Mutations in a nanobody designed against bacterial 2-C-methyl-D-erythritol 2,4-cyclodiphosphate synthase

Target synthase: MYAGIGYDVHRFVENRKLILGGVCFDHPLGLSGHSDADVILHAVGDAILGAASLGDIGELFPDTDDKWKGISSRILLDKIIELVNEKGLFVNNVDIIYIAQEPKISKKKKEMEQRISEILKVDIERVNVKATTTEGLGSIGRSEGAAAQAIATLTHK

Starting nanobody (the binder, numbered sequentially): QVQLQESGGGLVQAGDSLRLSCTTSGSISSLLTMGWFRQAPGEEREFGASINYFGSAKYADSVKGRFTISRDNAKNTVYLQMNSLKAEDTAVYYCAANRKGNSRRVSLYQYWGQGTQVTVSS

A model of the two together, with the target as the first chain:
């Protein structure tokens, strides 16, 4: 059993769609980034890479390479799964914390867990999404951005 | 054990092109970054180019625009296409690999080939 952690943060900006865990939210601001900036999928990707000792998402998909500009975070995660599967490693479970003042994600938690479980090729019961605020403290508390943290475990087949 | 074998070196004229190949003796998926370094007589080994598993590349300023690194994961091979060669490109070229991210630093590469000579005459 191998374990890894991931953390990601993106700034809120105008005129972008907000995509979290592969699900689009009706929200006035989206997250900034070269990809679709899905902070949850990025944290999950980093956790999986960490558990496999393959570095981090920024090393594999650098912002300075135009081939990743505008790419769906789902595609990046698909590539990560292919890579770890080639090493004989498979996702066992993932636990995720969305860290932001807004939006509230409770009504879409199950949809997010379903999308993530489909990408990771695991039963939905192996994916957990939860949320917290920072109690108004710091930049996230001022709604300047959102973060996600994830832990993933991998097993051999 | 990972083994790297370079090929494609030789003697060419200034302005010519040359393509180097580096083949590994195993699955390249465990080697996240492949790179080319070069060493001219009396100098330290210097970074030329590197490419990660998904094809993102970095280049030294001295070769940017003239050299192109690529990889074929199915063939366990990385290539260096060298165009517009100059006399100062004369060096032994080493293929190198590591298990982690894209790096310019010699000390982070775990696996090395024996090198192939490239000589560019005026």
């Amino acid at each position: 059993m191998y374990a890894g952690i991931g953390y990601d943060v993106h700034r809120f900006v105008e005129n972008r769609k907000l995509i979290l865990g592969g699900v689009c939210f009706d929200h006035p601001l989206g997250l900034s980034g070269h990809s679709d900036a899905d902070v949850i999928l990025h944290a999950v990707g980093d956790a999986i890479l960490g558990a496999a000792s393959l570095g981090d998402i920024g090393e594999l998909f650098p912002d300075t390479d135009d081939k990743w500009k505008g790419i769906s975070s789902r595609i990046l995660l698909d590539k990560i799964i292919e890579l770890v599967n080639e090493k004989g490693l498979f996702v066992n479970n993932v636990d995720i914390i969305y860290i932001a003042q807004e939006p509230k994600i409770s009504k879409k938690k199950k949809e997010m867990e379903q999308r993530i479980s489909e990408i990771l090729k695991v039963d939905i019961e192996r994916v957990n999404v939860k949320a917290t605020t920072t109690e108004g403290l710091g930049s996230i508390g001022r709604s300047e951005g959102a973060a996600a943290q994830a832990i993933a475990t991998l097993t051999h087949k | 054990q990972v083994q790297l074998q370079e090929s494609g070196g030789g003697l060419v004229q200034a302005g010519d092109s040359l393509r180097l190949s580096c083949t590994t003796s195993g699955s390249i998926s465990s080697l996240l970054t492949m790179g080319w370094f070069r060493q001219a007589p009396g100098e330290e080994r210097e970074f030329g180019a590197s490419i990660n598993y998904f094809g993102s590349a970095k280049y030294a300023d001295s070769v940017k625009g003239r050299f192109t690194i690529s990889r074929d994961n199915a063939k366990n091979t990385v290539y260096l296409q060298m165009n517009s060669l100059k006399a100062e490109d004369t060096a032994v070229y080493y293929c190198a690999a590591n298990r982690k991210g894209n790096s310019r630093r010699v000390s982070l590469y775990q696996y090395w080939g024996q090198g192939t000579q490239v000589t560019v005459s005026s």

All structures and outcomes here are computational predictions, and none has been tested experimentally.

Step 1. R99T/N102L leaves predicted binding essentially unchanged. Neither original CDR3 residue has a steady contact, and the replacements only graze the target, Thr99 at target Ser53 and Leu54, and Leu102 at target Glu59 and Pro62. Such light contacts probably add little, and the starting design remains the baseline.

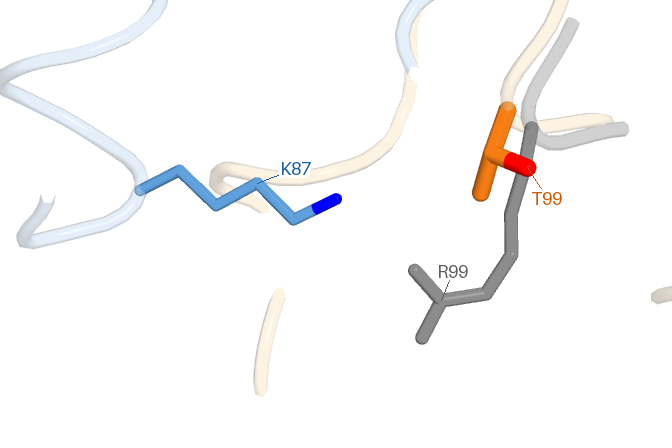
R99T is shown with target Lys87, with the old side chain in gray, the new one in orange and the target in blue. Only one of the repeated predictions is pictured each time, with dashes for its possible hydrogen bonds; the text follows the consensus of the predictions, so the two can differ.

Step 2. S30L/Y53I/N102L is expected to enhance affinity and becomes the baseline. In CDR1, Ser30 only brushes target Lys87, whereas Leu30 packs against target Leu54, Leu83 and Lys87. In CDR2, Ile53 keeps the tyrosine's contact with target Leu83 but gives up its hydrogen bond to target Glu86. Binder Leu102 lightly touches target Glu59 and Pro62, and the neighboring Gly101 backbone gains a hydrogen bond to that glutamate. Covering the target's nonpolar leucines is a plausible benefit, although no mutation is isolated.

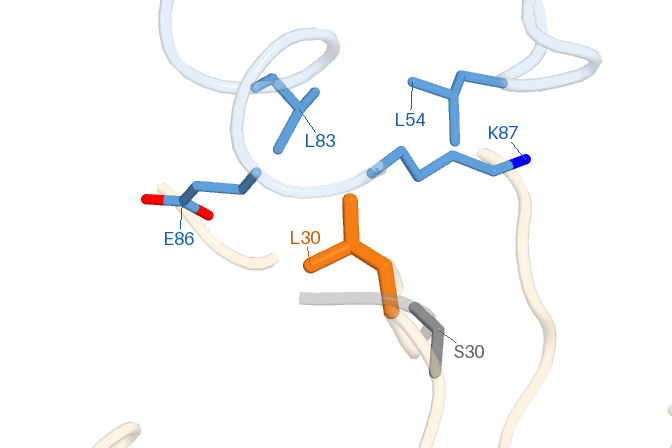
S30L is shown with target Leu54, Leu83, Glu86 and Lys87.

Step 3. L32G/F54S/G55R/G101D is strongly disfavored by the calculation and is discarded. In the baseline, binder Phe54 of CDR2 lies against target Leu60, Phe61, Trp68, Lys79 and Leu83, and binder Leu32 against target Leu54 and Leu83. Binder Gly55 skims target Lys67, while binder Gly101 bonds to target Glu59. The variant cannot be placed reliably, so its contacts are unknown. Removing two hydrophobic side chains and bringing an aspartate near a glutamate could both be costly.

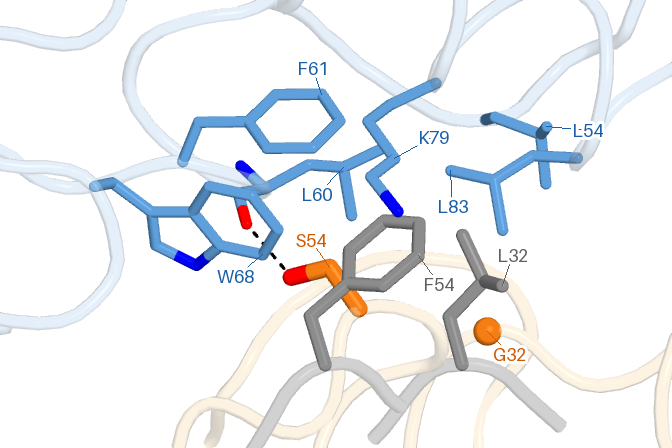
F54S and L32G are shown with target Leu54, Leu60, Phe61, Trp68, Lys79 and Leu83.

Step 4. With L32V/R99T, predicted binding is stronger, and both mutations are kept. The smaller Val32 trades packing against target Leu54 and Leu83 for slight contact with target Leu54 and Leu60. Thr99, like the baseline arginine, grazes target Ser53 and Leu54. Binder Lys100 now rests on target Ser53, while binder Gly101 loses its bond to target Glu59. The smaller residues may let CDR3 settle differently, but the contacts do not clearly explain the gain.

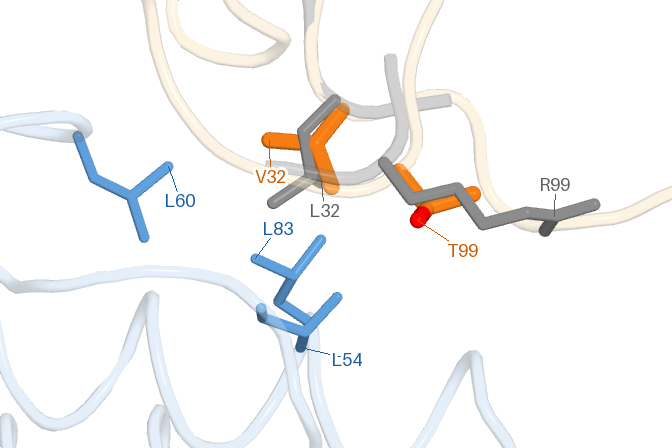
L32V and R99T are shown with target Leu54, Leu60 and Leu83.

Step 5. S29V/K58I is computed to be favorable and joins the baseline. Neither position 29 in CDR1 nor position 58 in CDR2 steadily contacts the target, before or after. Elsewhere, binder Leu102 gains a main-chain hydrogen bond with the backbone of target Glu59 and packs against target Pro62. The effect appears indirect, perhaps acting through loop conformation.

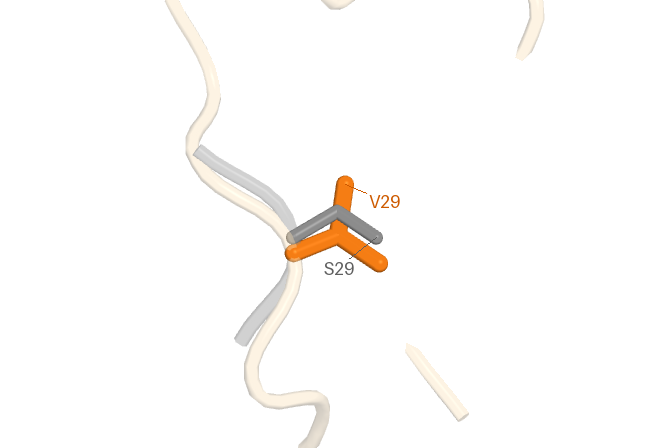
S29V is shown with no target residue near enough to draw.

Step 6. V32I/S56R/G101K makes the nanobody much less likely to bind, by the model, and is dropped. Baseline Ser56 in CDR2 fits against target Pro62 and Asp65 and hydrogen bonds to target Asp65 and Trp68. Binder Val32 and Gly101 make only light contacts around target Leu54 and Leu60. No dependable complex emerges for the variant. Arginine may be too large for the serine's site despite the nearby acid, and lysine may crowd CDR3.

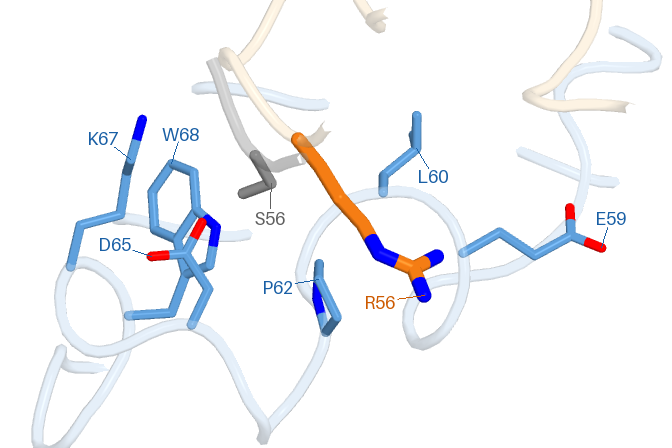
S56R is shown with target Glu59, Leu60, Pro62, Asp65, Lys67 and Trp68.

Step 7. S56T/K100W/G101H is expected to reduce affinity sharply, so the baseline stands. Binder Lys100 hydrogen bonds to target Ser53 and lies along target Leu54 and Gly55. The variant's binding mode is uncertain, but two rings in place of a flexible lysine and a glycine may fit this target loop poorly. Threonine retains the hydroxyl of binder Ser56, and its share of the loss is unknown.

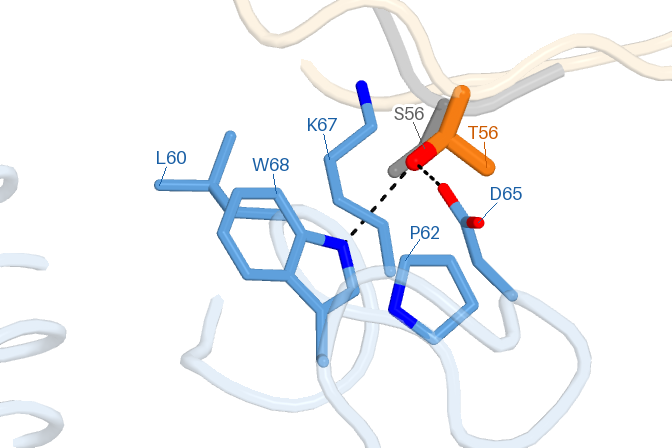
S56T is shown with target Leu60, Pro62, Asp65, Lys67 and Trp68.

Step 8. F54D/G55F is computed to be highly unfavorable and is not retained. No reliable arrangement is found for the complex. In the baseline geometry, aspartate would replace the binder's phenyl ring with a charge among target Leu60, Phe61, Trp68 and Leu83, probably at a high cost in desolvation. Phe55 also adds bulk where glycine only skims target Asp65 and Lys67.

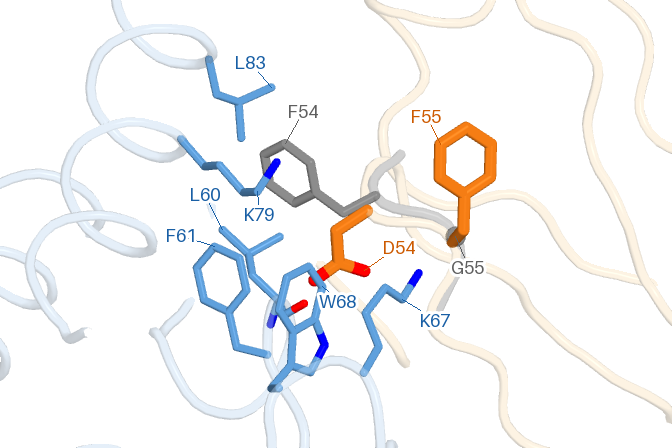
F54D and G55F are overlaid on the baseline pose with target Leu60, Phe61, Lys67, Trp68, Lys79 and Leu83.

Step 9. L31I/G55Q/N98Y/L108D is favored by the calculation and is carried forward. The Gln55 backbone hydrogen bonds to target Lys67, which the baseline glycine merely brushes. Position 31 in CDR1 and positions 98 and 108 in CDR3 have no persistent target contact in either design. The added bond may help, but indirect effects of those three mutations cannot be excluded.

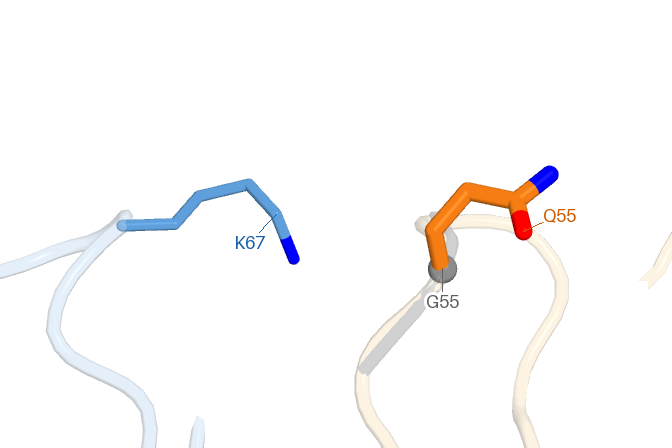
G55Q is shown with target Lys67.

Step 10. For N52I/I53V/L102F, predicted binding is far weaker, and the baseline is kept. Asn52 in CDR2 hydrogen bonds to the backbone of target Glu59 and Leu60, whereas isoleucine only packs against the latter. Shortening binder Ile53 to valine loosens its contact with target Leu83. Phe102 preserves the backbone bond with target Glu59 and packing against target Pro62, but no longer packs against the glutamate. Binder Gln55, Lys100 and Gly101 also lose their hydrogen bonds to target Lys67, Ser53 and Leu54, respectively, suggesting a widely disturbed polar network.

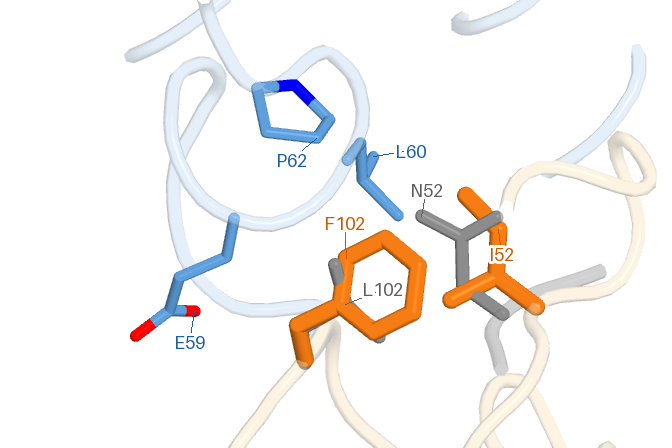
L102F and N52I are shown with target Glu59, Leu60 and Pro62.

Step 11. L30I/V32I/S56T/T99G is heavily disfavored by the calculation and is set aside. Binder Leu30 packs against target Leu83 and Glu86, but Ile30 keeps only the glutamate, and binder Leu102 loses its packing against target Pro62. Conversely, Ile32 gains packing against target Leu54 and Leu83, and Thr56 adds a hydrogen bond to target Lys67 while keeping the serine's contacts. Gly99 touches the target as lightly as threonine does. These mixed changes do not readily explain so large a loss, although glycine may loosen CDR3.

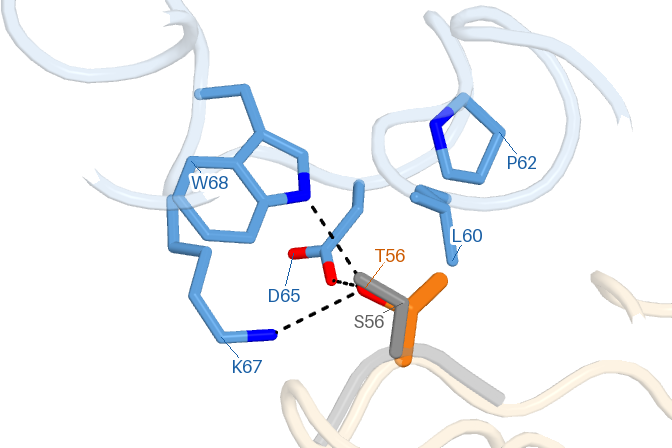
S56T is shown with target Leu60, Pro62, Asp65, Lys67 and Trp68.

Step 12. L30A/L102G is expected to reduce affinity greatly and is rejected. Ala30 gives up packing against target Leu83 and Glu86 and just reaches target Lys87. Gly102 only grazes target Glu59, losing the backbone bond and the packing against that residue and target Pro62. Binder Lys100 loses its bond to target Ser53, while the binder Val29 backbone gains one to target Lys87. One or both leucines therefore appear to support the interface.

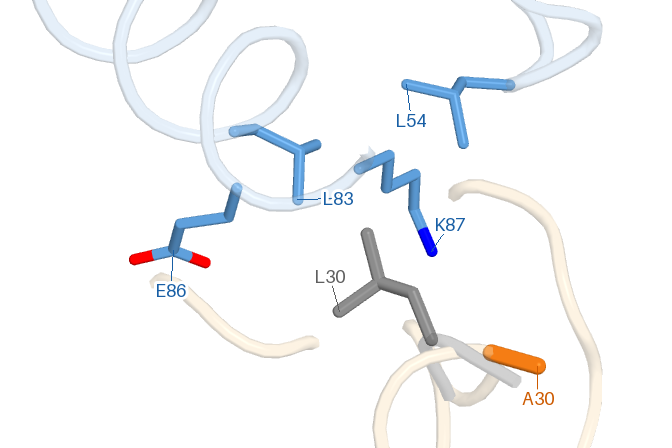
L30A is shown with target Leu54, Leu83, Glu86 and Lys87.

Step 13. L30I/V32I/N52I is computed to be very unfavorable, leaving the baseline unchanged. Ile30 exchanges target Leu83 for target Lys87, while Ile32 packs against target Leu54 and Leu83. Ile52 contacts target Leu60 without the asparagine's hydrogen bonds. As in step 10, binder Gln55 and Lys100 lose their bonds, and here the lysine also stops packing against target Ser53. The recurrence implicates N52I without isolating it.

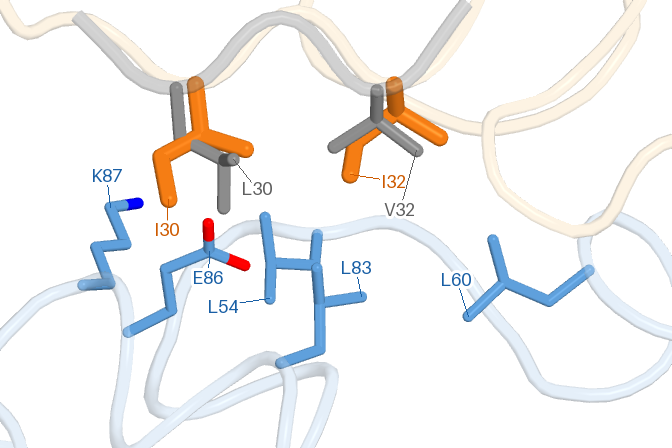
L30I and V32I are shown with target Leu54, Leu60, Leu83, Glu86 and Lys87.

Step 14. The Q55D/T99M/K100T variant is far less likely to bind, by the model, and is not adopted. Asp55 retains the backbone bond to target Lys67, and Met99 only brushes target Leu54. Thr100 still lies against target Leu54 and Gly55 but lacks the lysine's hydrogen bond and packing with target Ser53. Binder Gly101 also loses its backbone bond with target Leu54. Poorer engagement of this target loop is a likely contributor.

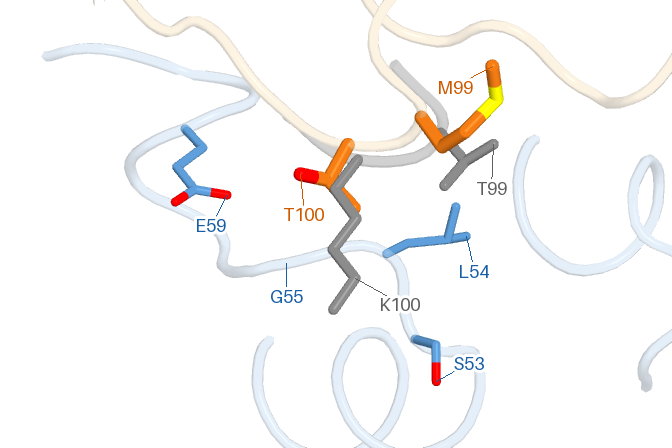
K100T and T99M are shown with target Ser53, Leu54, Gly55 and Glu59.

Step 15. With L30F/N52F/G101S, predicted binding is much weaker, and the mutations are discarded. The model gives no trustworthy placement, so explanations rest on baseline contacts. The Phe52 side chain cannot hydrogen bond to the backbone of target Glu59 and Leu60, and Phe30 may be too bulky beside target Leu83 and Glu86. Ser101 may disturb the glycine's backbone pairing with target Leu54.

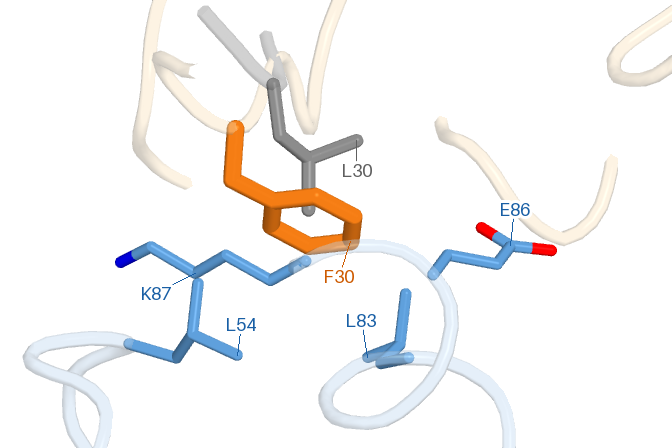
L30F is shown with target Leu54, Leu83, Glu86 and Lys87.

The best design combines the mutations of steps 2, 4, 5 and 9. Its interface is modeled with confidence, and its predicted binding is far stronger than that of the starting nanobody.

Final sequence: QVQLQESGGGLVQAGDSLRLSCTTSGSIVLIVTMGWFRQAPGEEREFGASINIFQSAIYADSVKGRFTISRDNAKNTVYLQMNSLKAEDTAVYYCAAYTKGLSRRVSDYQYWGQGTQVTVSS

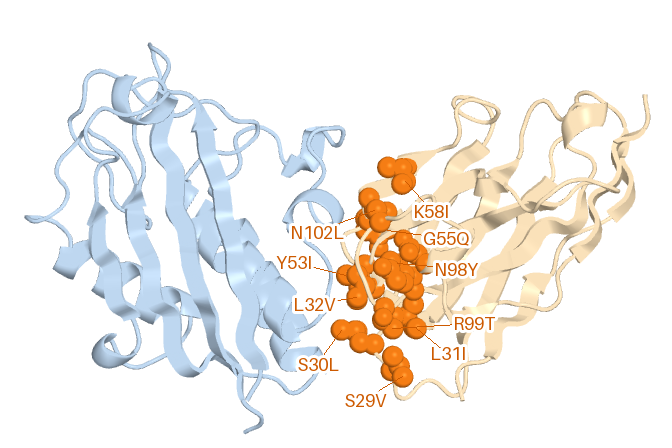
The final complex shows the target in pale blue and the binder in pale orange, with side chains that differ from the start as orange spheres.

Against this target, the predictions favor a hydrophobic center flanked by hydrogen bonds. An aromatic residue, binder Phe54, occupies the patch formed by target Leu60, Phe61, Trp68, Lys79 and Leu83, and aliphatic binder Leu30 and Ile53 further cover target Leu83. Compact polar residues suit the adjacent CDR2 sites, with Asn52 bonding to the backbone of target Glu59 and Leu60, and Ser56 to target Asp65 and Trp68. The binder Gln55 backbone adds a bond to target Lys67. In CDR3, the favored pattern is a long polar Lys100 at target Ser53, Gly101 paired with the backbone of target Leu54, and aliphatic Leu102 against target Glu59 and Pro62.

The predictions disfavor binders with serine or aspartate at position 54, a nonpolar residue at 52, larger residues at 56 or 101, a replacement for Lys100, or both Leu30 and Leu102 truncated. Extra packing is no guarantee of a gain, since binder Ile32 contacts the target more fully than Val32 yet appears only in disfavored variants. These preferences are all inferred from mutations made in combination.